Interviewer: Which surface does this antibody cover?

Designer: A patch on a MOSC domain-containing protein from unclassified Candidatus Eisenbacteria, where short helices and their adjoining loops mix charged and hydrophobic side chains. Every structure and binding outcome here comes from computation, with nothing measured in a laboratory.

Interviewer: The target reads: MTPTVVALHLSSASRAPLRRVEQADALLDRGLEGDRHAKPGSRRSVLLMEQEVLGDLGLAAGDVREQVTVRGLDLGALAAGARLRVGGALLEVSEPCAPCARMDELRPGLRAAIAGRRGRFVRVVGAGRIAVGDGLVLQPPG

The starting antibody Fv reads: VH: QVQLQESGPGLVKPSQTLSLTCTVSAYSISDIGIWNWIRQHPGKGLEWIGYIFGNGITFYNPSLKSRVTISRDTSKNQFSLKLSSVTAADTAVYYCAREYLRSPFGSWGQGTTLTVSS VL: DIQMTQSPSSLSASVGDRVTITCRASQNIYGYLAWYQQKPGKVPKPLIYSASTLQSGVPSRFSGSGSGTDFTLTISSLQPEDVATYFCHQGYRGIHTFGAGTKLELK

Backbone model:
């Protein structure tokens, strides 16, 4: 199965509805253009989330407020510092996303059920455009 | 292709505890997932009973909560329903089902009829 | 506790008719709505999820619409094999409730 971007979402404000988009510009060392998380130097500016995990927990793309929803990629298997080419952008895997109490607002018990599978932060190490349908390709070391 | 199969006694006397088991194949219940019990009363619609997450955490229909226990046995890849203090109103076809997406019941067992009769 | 009011409770229609079944939720369910078809002696079969997304393998004559509290299942041209009972279902915040059902028969 080829790893694929299946949805993109941008946030303009905390707790505001996310905006689904078909493409987004990844900005070097910031995040996705137009997203409130796009801040210089942040290791938490872009959140990737597996569509398969969302589905198995009764959720849809964007429900956990992720920026990039992916299919066919085990985010938990990626080492910190691993690099992914995603469309025209180069992303570097950083830390796991820890679930917070807001998960239980979506569905009671979700915080515990999603632990360790709540997605993975990346940072932009090569600028470029990401679009729905783009592949994600793990880069060789070096 | 997740497959679910209910098993149980078919007949239970009033005031007893009914016990049903759902055997799951082609998917591990200890992975992430939400495993449900649903029943259908004669001549009536469907009623959700409760679910168990793959990690063992349970949630129940508030109307049944005081009488319901859902549990799992990961070594047998099974999850189970116990409903205490049964009456004739608990006579129904009982289904187990896997929840997926916002339209949760895409995979169902075939159902097992449970009759409460003295 | 979210109540689902489904109407009509029964309905007769001819082959080729446009059929409409409605469900009303007692509060906003944010698109956590599904439709099921159940034939006698069979398990419920999913038709539509997320209010309007057609389940794989379901004929295109079935469609769902609506948002918030008011939802509609439409069969654009009734076929003999569509004789069944239809249920709506909401799953907002992991608490599930079903409509009482609509029994659809041929005239």
């Amino acid at each position: 199965m080829t790893p694929t971007v299946v949805a993109l979402h941008l946030s303009s404000a905390s707790r505001a509805p996310l905006r689904r988009v078909e493409q987004a510009d990844a900005l070097l060392d910031r995040g996705l253009e137009g997203d409130r998380h796009a801040k210089p130097g942040s290791r938490r500016s872009v959140l990737l989330m597996e569509q398969e995990v969302l589905g198995d927990l009764g959720l849809a793309a964007g429900d956990v407020r992720e920026q990039v929803t992916v299919r066919g990629l085990d985010l938990g298997a990626l080492a910190a510092g691993a690099r992914l080419r995603v469309g025209g952008a180069l992303l570097e895997v950083s830390e796991p996303c820890a679930p917070c109490a807001r998960m239980d607002e979506l569905r009671p018990g979700l915080r515990a059920a999603i632990a360790g599978r709540r997605g993975r932060f990346v940072r932009v190490v090569g600028a470029g455009r990401i679009a729905v349908g783009d592949g994600l390709v793990l880069q060789p070391p070096g | 292709q997740v497959q679910l199969q209910e098993s149980g006694p078919g007949l239970v006397k009033p005031s007893q505890t009914l016990s049903l088991t759902c055997t799951v194949s082609a998917y591990s219940i200890s992975d992430i997932g939400i495993w449900n019990w649903i029943r259908q009363h004669p001549g009536k619609g469907l009623e959700w009973i409760g679910y168990i997450f793959g990690n063992g955490i349970t949630f129940y229909n508030p109307s049944l909560k005081s009488r319901v226990t859902i549990s799992r046995d990961t070594s047998k890849n099974q999850f189970s329903l116990k409903l205490s203090s049964v009456t004739a109103a608990d006579t129904a076809v009982y289904y187990c089902a896997r929840e997926y997406l916002r339209s949760p019941f895409g995979s169902w067992g075939q159902g097992t009829t449970l009759t409460v009769s003295s | 506790d979210i109540q689902m009011t489904q109407s009509p409770s029964s309905l007769s229609a001819s082959v080729g008719d446009r059929v409409t079944i409605t469900c009303r939720a007692s509060q906003n369910i944010y698109g956590y709505l599904a439709w099921y078809q159940q034939k006698p002696g069979k398990v419920p079969k999913p038709l539509i999820y997320s209010a309007s997304t057609l389940q794989s393998g379901v004929p295109s004559r079935f469609s769902g619409s609506g948002s918030g509290t008011d939802f509609t299942l439409t069969i654009s041209s009734l076929q003999p094999e569509d004789v069944a009972t239809y249920f709506c279902h909401q799953g907002y915040r992991g608490i599930h409730t079903f409509g009482a059902g609509t029994k659809l028969e041929l005239k």

Numbering is sequential along each chain; H: and L: mark the heavy and light chains, and unprefixed residues are the target's. What about phenylalanine in place of H:Ile32, with leucine in place of H:Phe53?

Designer: H:Ile32 rests against Val53, Asp56 and Arg117, and H:Phe53 against Leu57, Gly109 and Ala113. Predicted affinity falls sharply. No reliable pose emerges, and either swap could upset this hydrophobic packing.

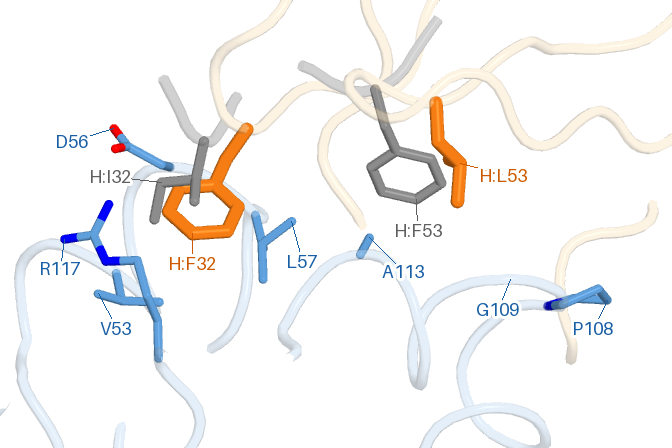
Phenylalanine at H:32 and leucine at H:53 near Val53, Leu57 and Ala113, with old side chains gray, new ones orange and target residues blue. Only one of the repeated predictions is pictured each time, with dashes for its possible hydrogen bonds; the text follows the consensus of the predictions, so the two can differ.

Interviewer: And tyrosine in place of H:Ile32, with tryptophan in place of L:Tyr32?

Designer: L:Tyr32 only grazes Gly58, Leu59 and Asp63. Predicted affinity drops steeply, leaving the placement uncertain. Both replacements are larger, so crowding is plausible.

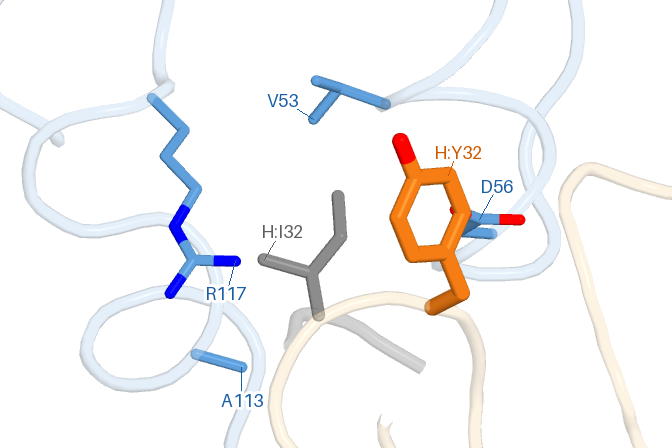
Tyrosine at H:32, laid onto the earlier pose, near Val53, Asp56 and Arg117.

Interviewer: Proline in place of H:Leu101?

Designer: This leucine, in the third heavy-chain loop, lies against Gly55 and forms a backbone hydrogen bond with it. Predicted affinity falls a long way. There is no dependable pose, but proline restricts the backbone and may distort the loop.

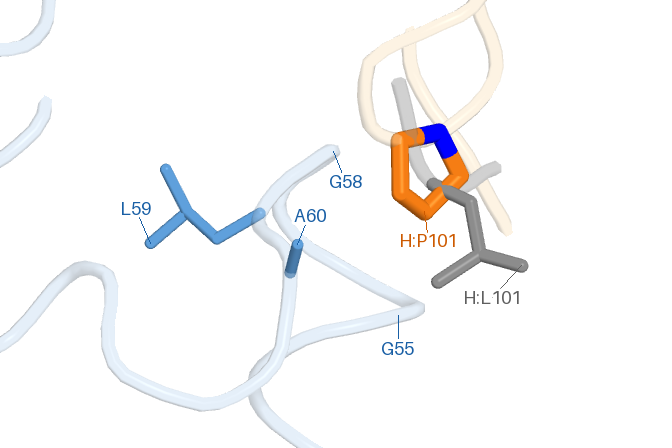
Proline at H:101 near Gly55, Gly58 and Leu59.

Interviewer: Phenylalanine in place of H:Tyr51, plus glutamine in place of H:Arg102?

Designer: H:Tyr51 leans on Arg107 and hydrogen-bonds to it, while H:Arg102 touches Ala60 and forms a salt bridge with Asp63. Predicted affinity falls. Phenylalanine, lacking the hydroxyl, loses Arg107 and merely brushes Pro108; neutral glutamine keeps Ala60 but loses the salt bridge. Either loss could be responsible.

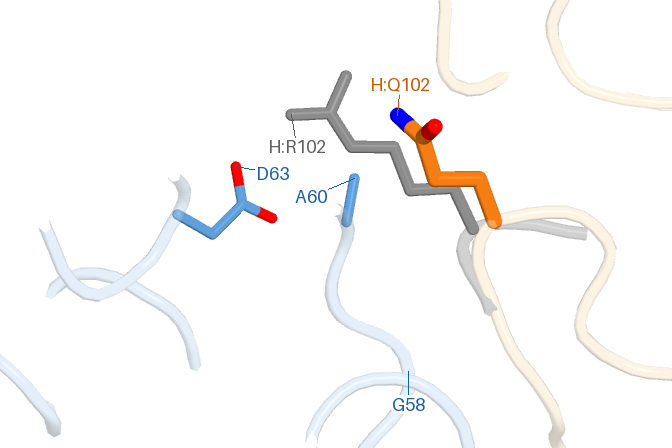
Glutamine at H:102 near Ala60 and Asp63.

Interviewer: How about aspartate in place of H:Asn55 and arginine in place of L:Tyr32?

Designer: H:Asn55 hydrogen-bonds to the backbone of Ala112, and L:Tyr32 sits lightly by Asp63. The fall in predicted affinity is large, with no trustworthy pose. Aspartate cannot donate a hydrogen bond as asparagine does, though the arginine could equally be at fault.

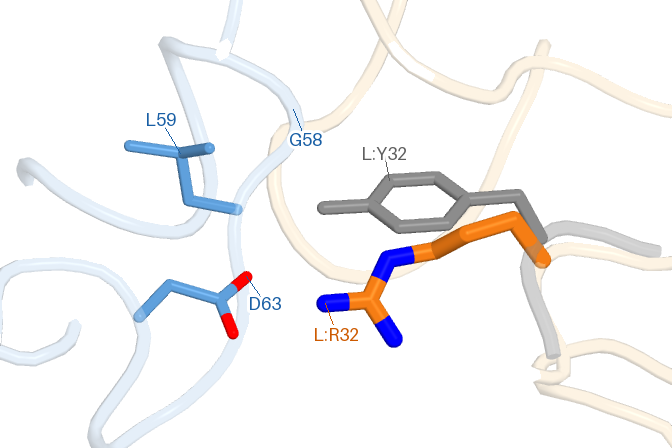
Arginine at L:32, laid onto the earlier pose, near Gly58, Leu59 and Asp63.

Interviewer: Lysine in place of H:Ile32, and isoleucine in place of H:Phe53?

Designer: These are again the residues against Val53 and Leu57, respectively. Predicted affinity plunges, and the complex is uncertain. Burying a charge or removing the flat ring might each spoil the fit.

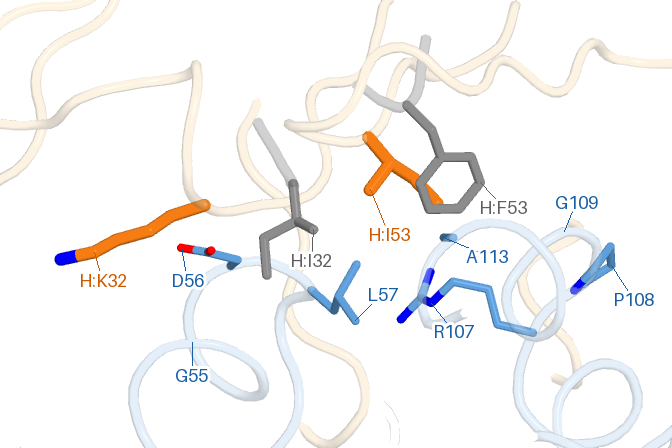
Lysine at H:32 and isoleucine at H:53 near Asp56, Leu57 and Ala113.

Interviewer: Leucine in place of H:Ile32, with proline in place of H:Asn55?

Designer: The isoleucine touches Val53, Asp56 and Arg117; the asparagine bonds to Ala112. Predicted affinity is about level, so the starting design remains the current lead. Leucine keeps those neighbors and adds Leu57, while proline trades the hydrogen bond for contact with Ala113. H:Ile57 also takes over from H:Phe59 against Gly109. Leucine's similar size and greasiness probably suit the site, and the Ala112 bond looks dispensable here.

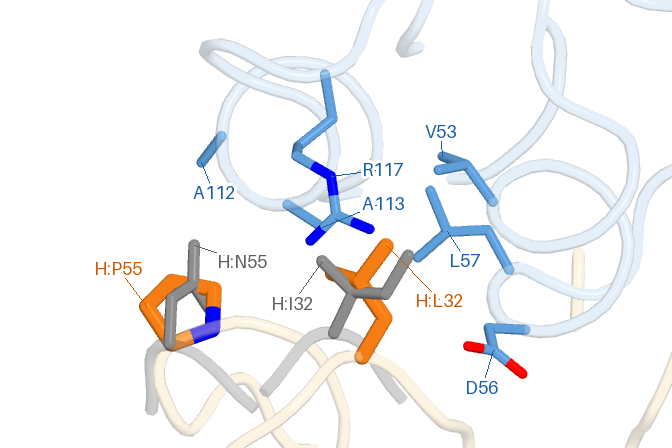
Leucine at H:32 and proline at H:55 near Val53, Leu57, Ala112 and Ala113.

Interviewer: Valine in place of H:Ile32, and phenylalanine in place of L:Tyr32?

Designer: H:Ile32 nestles beside Val53, and L:Tyr32 skims Asp63. Predicted affinity falls heavily. Losing only a methyl and a hydroxyl seems mild, and without a credible pose the contacts offer no explanation.

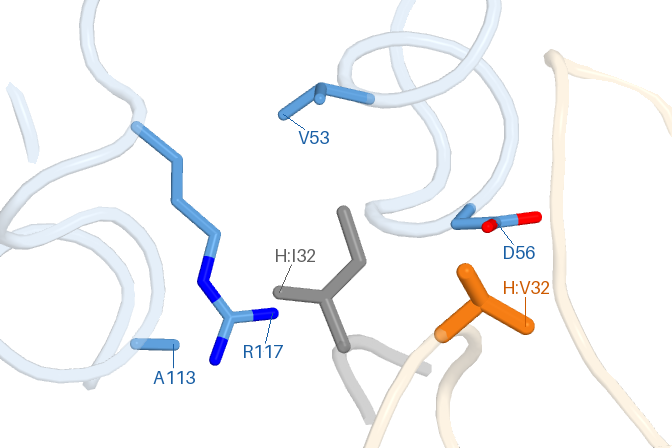
Valine at H:32, laid onto the earlier pose, near Val53, Asp56 and Arg117.

Interviewer: Tryptophan in place of H:Tyr51, with valine in place of H:Arg98?

Designer: H:Tyr51 holds Arg107, and H:Arg98 forms a salt bridge with Asp56. Predicted affinity is far lower. The pose is unresolved, but valine cannot pair with a charge, and tryptophan may not fit beside Arg107.

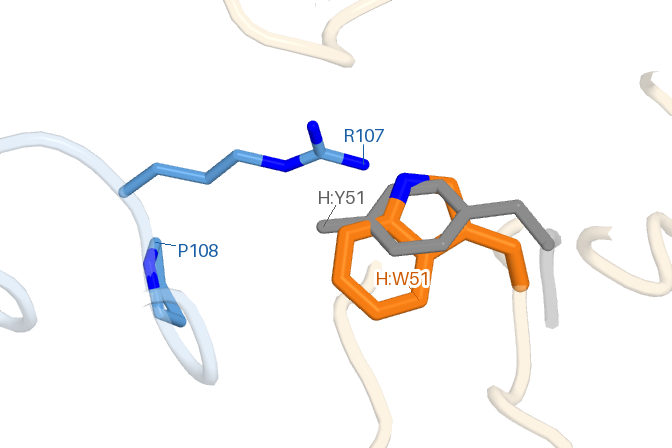
Tryptophan at H:51 near Arg107 and Pro108.

Interviewer: Tryptophan in place of L:Gly94?

Designer: That glycine just reaches Arg107. This swap alone makes predicted affinity fall sharply, with no convincing placement. Perhaps there is no room, or the loop needs glycine's flexibility.

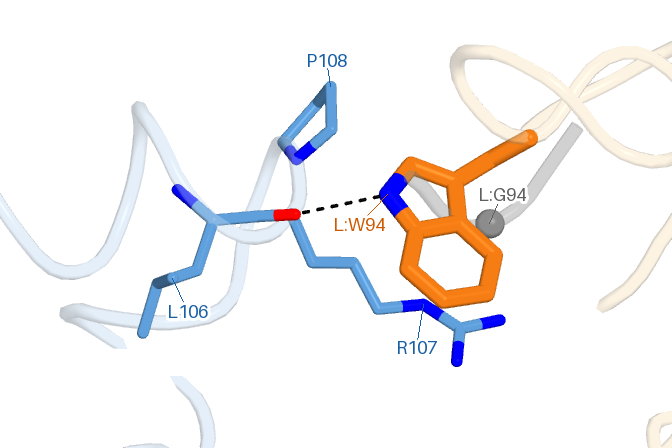
Tryptophan at L:94 near Leu106, Arg107 and Pro108.

Interviewer: Arginine in place of both H:Tyr100 and H:Leu101?

Designer: H:Tyr100 lies over Gly55 and Asp56, and H:Leu101 has its backbone bond to Gly55. Predicted affinity rises, making this variant the current lead. H:Arg100 forms a salt bridge with Asp56; H:Arg101 keeps the Gly55 contacts and extends to Gly58 and Leu59. Meanwhile H:Ile32 loses Val53, and L:Arg93 its bond to the Asp104 backbone. Positive charge likely suits this acidic stretch, though the swaps' contributions cannot be separated.

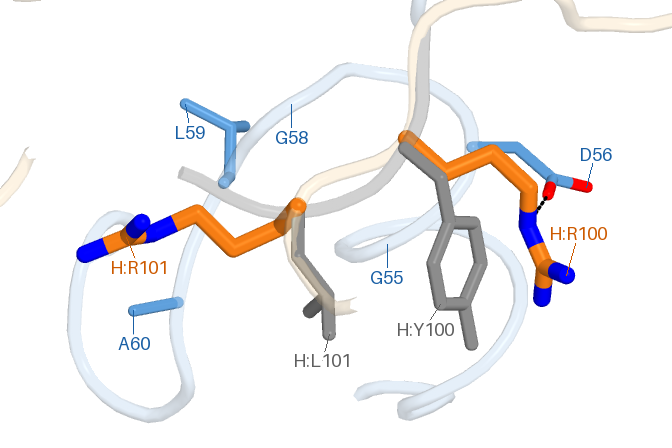
Arginines at H:100 and H:101 near Gly55, Asp56, Gly58 and Leu59.

Interviewer: Arginine in place of H:Tyr27?

Designer: The tyrosine hydrogen-bonds to Asp56 in the starting design but hardly reaches it in the current lead. Predicted affinity rises again, and the swap is kept. H:Arg27 makes a salt bridge with Asp56, so the gain probably comes from turning a marginal contact into a charge pair.

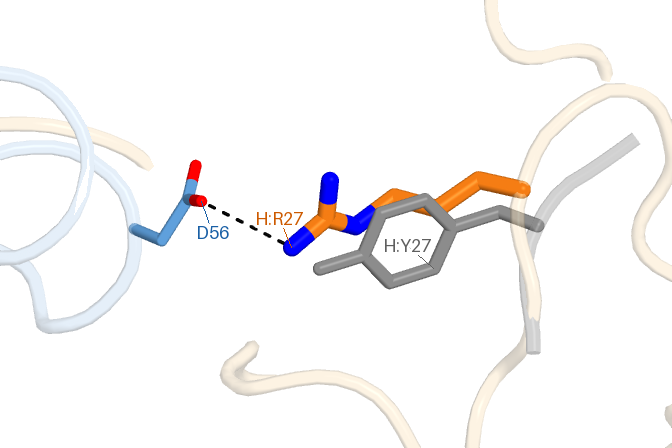
Arginine at H:27 near Asp56.

Interviewer: Tyrosine in place of H:Arg101, and valine in place of H:Pro104?

Designer: H:Arg101 bonds to the Gly55 backbone, while H:Pro104 has no lasting target contact. Predicted affinity rises, and both swaps join the current lead. Tyrosine gives up that bond but settles against Gln51 and Gly55; valine makes no stable contact either. New backbone hydrogen bonds link H:Arg102 to Leu59 and H:Ser103 to Gly58. The ring's packing, or a loop freed of proline, might explain the gain.

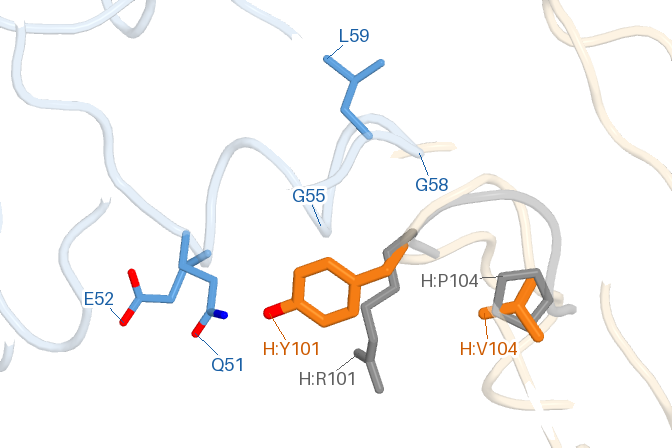
Tyrosine at H:101 and valine at H:104 near Gln51, Gly55, Gly58 and Leu59.

Interviewer: Leucine in place of H:Ser103, with valine in place of L:Arg93?

Designer: H:Ser103 has that bond to Gly58; L:Arg93 rests on Glu105 and hydrogen-bonds to its backbone. Predicted affinity falls far below the current lead's, without a reliable pose. Leucine may crowd the loop, or valine may be too short and nonpolar for Glu105.

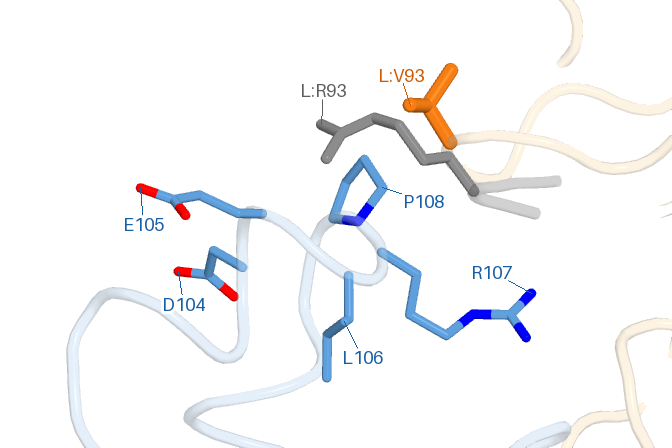
Valine at L:93 near Asp104, Glu105 and Arg107.

Interviewer: Glutamate in place of H:Tyr51, and histidine in place of H:Ser103?

Designer: Their partners are Arg107 and Gly58, respectively. Predicted affinity takes a large fall, and the pose is uncertain. Glutamate complements arginine's charge but lacks the ring and may repel H:Glu99, already paired with Arg107. Histidine could also be too bulky.

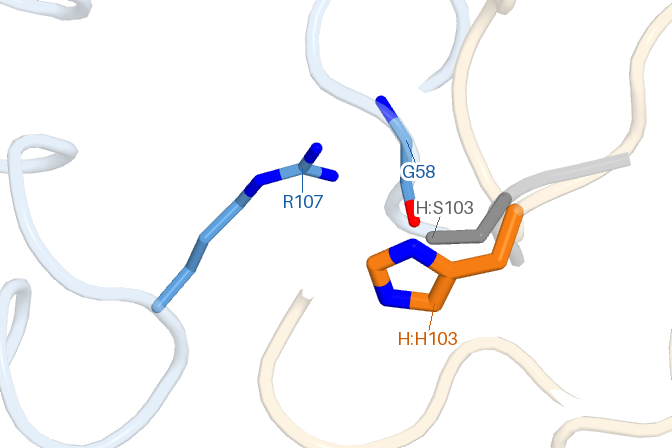
Histidine at H:103, laid onto the earlier pose, near Gly58 and Arg107.

Interviewer: Which design comes out best?

Designer: The one carrying H:Arg27, H:Arg100, H:Tyr101 and H:Val104, with a confidently modelled interface and predicted affinity far above the start: VH: QVQLQESGPGLVKPSQTLSLTCTVSARSISDIGIWNWIRQHPGKGLEWIGYIFGNGITFYNPSLKSRVTISRDTSKNQFSLKLSSVTAADTAVYYCARERYRSVFGSWGQGTTLTVSS VL: DIQMTQSPSSLSASVGDRVTITCRASQNIYGYLAWYQQKPGKVPKPLIYSASTLQSGVPSRFSGSGSGTDFTLTISSLQPEDVATYFCHQGYRGIHTFGAGTKLELK

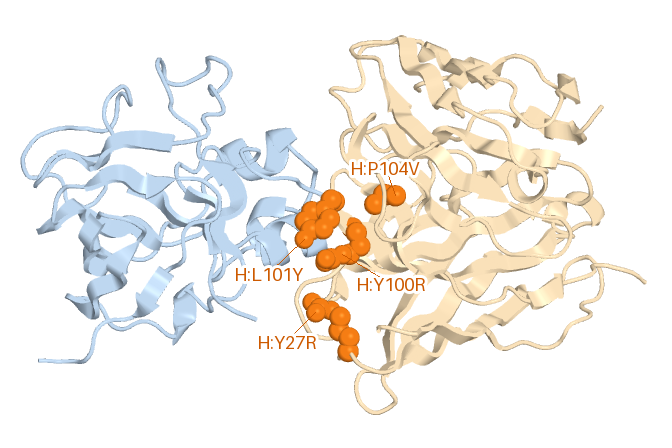
The whole final complex, target pale blue and binder pale orange, with side chains that differ from the start as orange spheres.

Interviewer: So what does this target want?

Designer: The predictions favor positive charge facing its acidic residues: arginines at H:27, H:98 and H:100 around Asp56, H:Arg102 at Asp63, and L:Arg93 against Glu105. Arg107 is met by H:Glu99 and by H:Tyr51, with its ring and hydroxyl. Leu57 suits hydrophobic partners: isoleucine or perhaps leucine at H:32, H:Ile34 and H:Phe53, with H:Phe59 covering Pro108 and Gly109 nearby. H:Tyr101 lies over Gly55, the backbone of H:102 and H:103 pairs with Gly58 and Leu59, and L:Tyr32 hydrogen-bonds to Asp63.

The predictions most clearly disfavor proline at H:101 and tryptophan at L:94. Resizing H:32, enlarging H:Ser103, or replacing H:Tyr51, H:Phe53 or L:Tyr32 also looks risky, though that evidence comes only from paired swaps.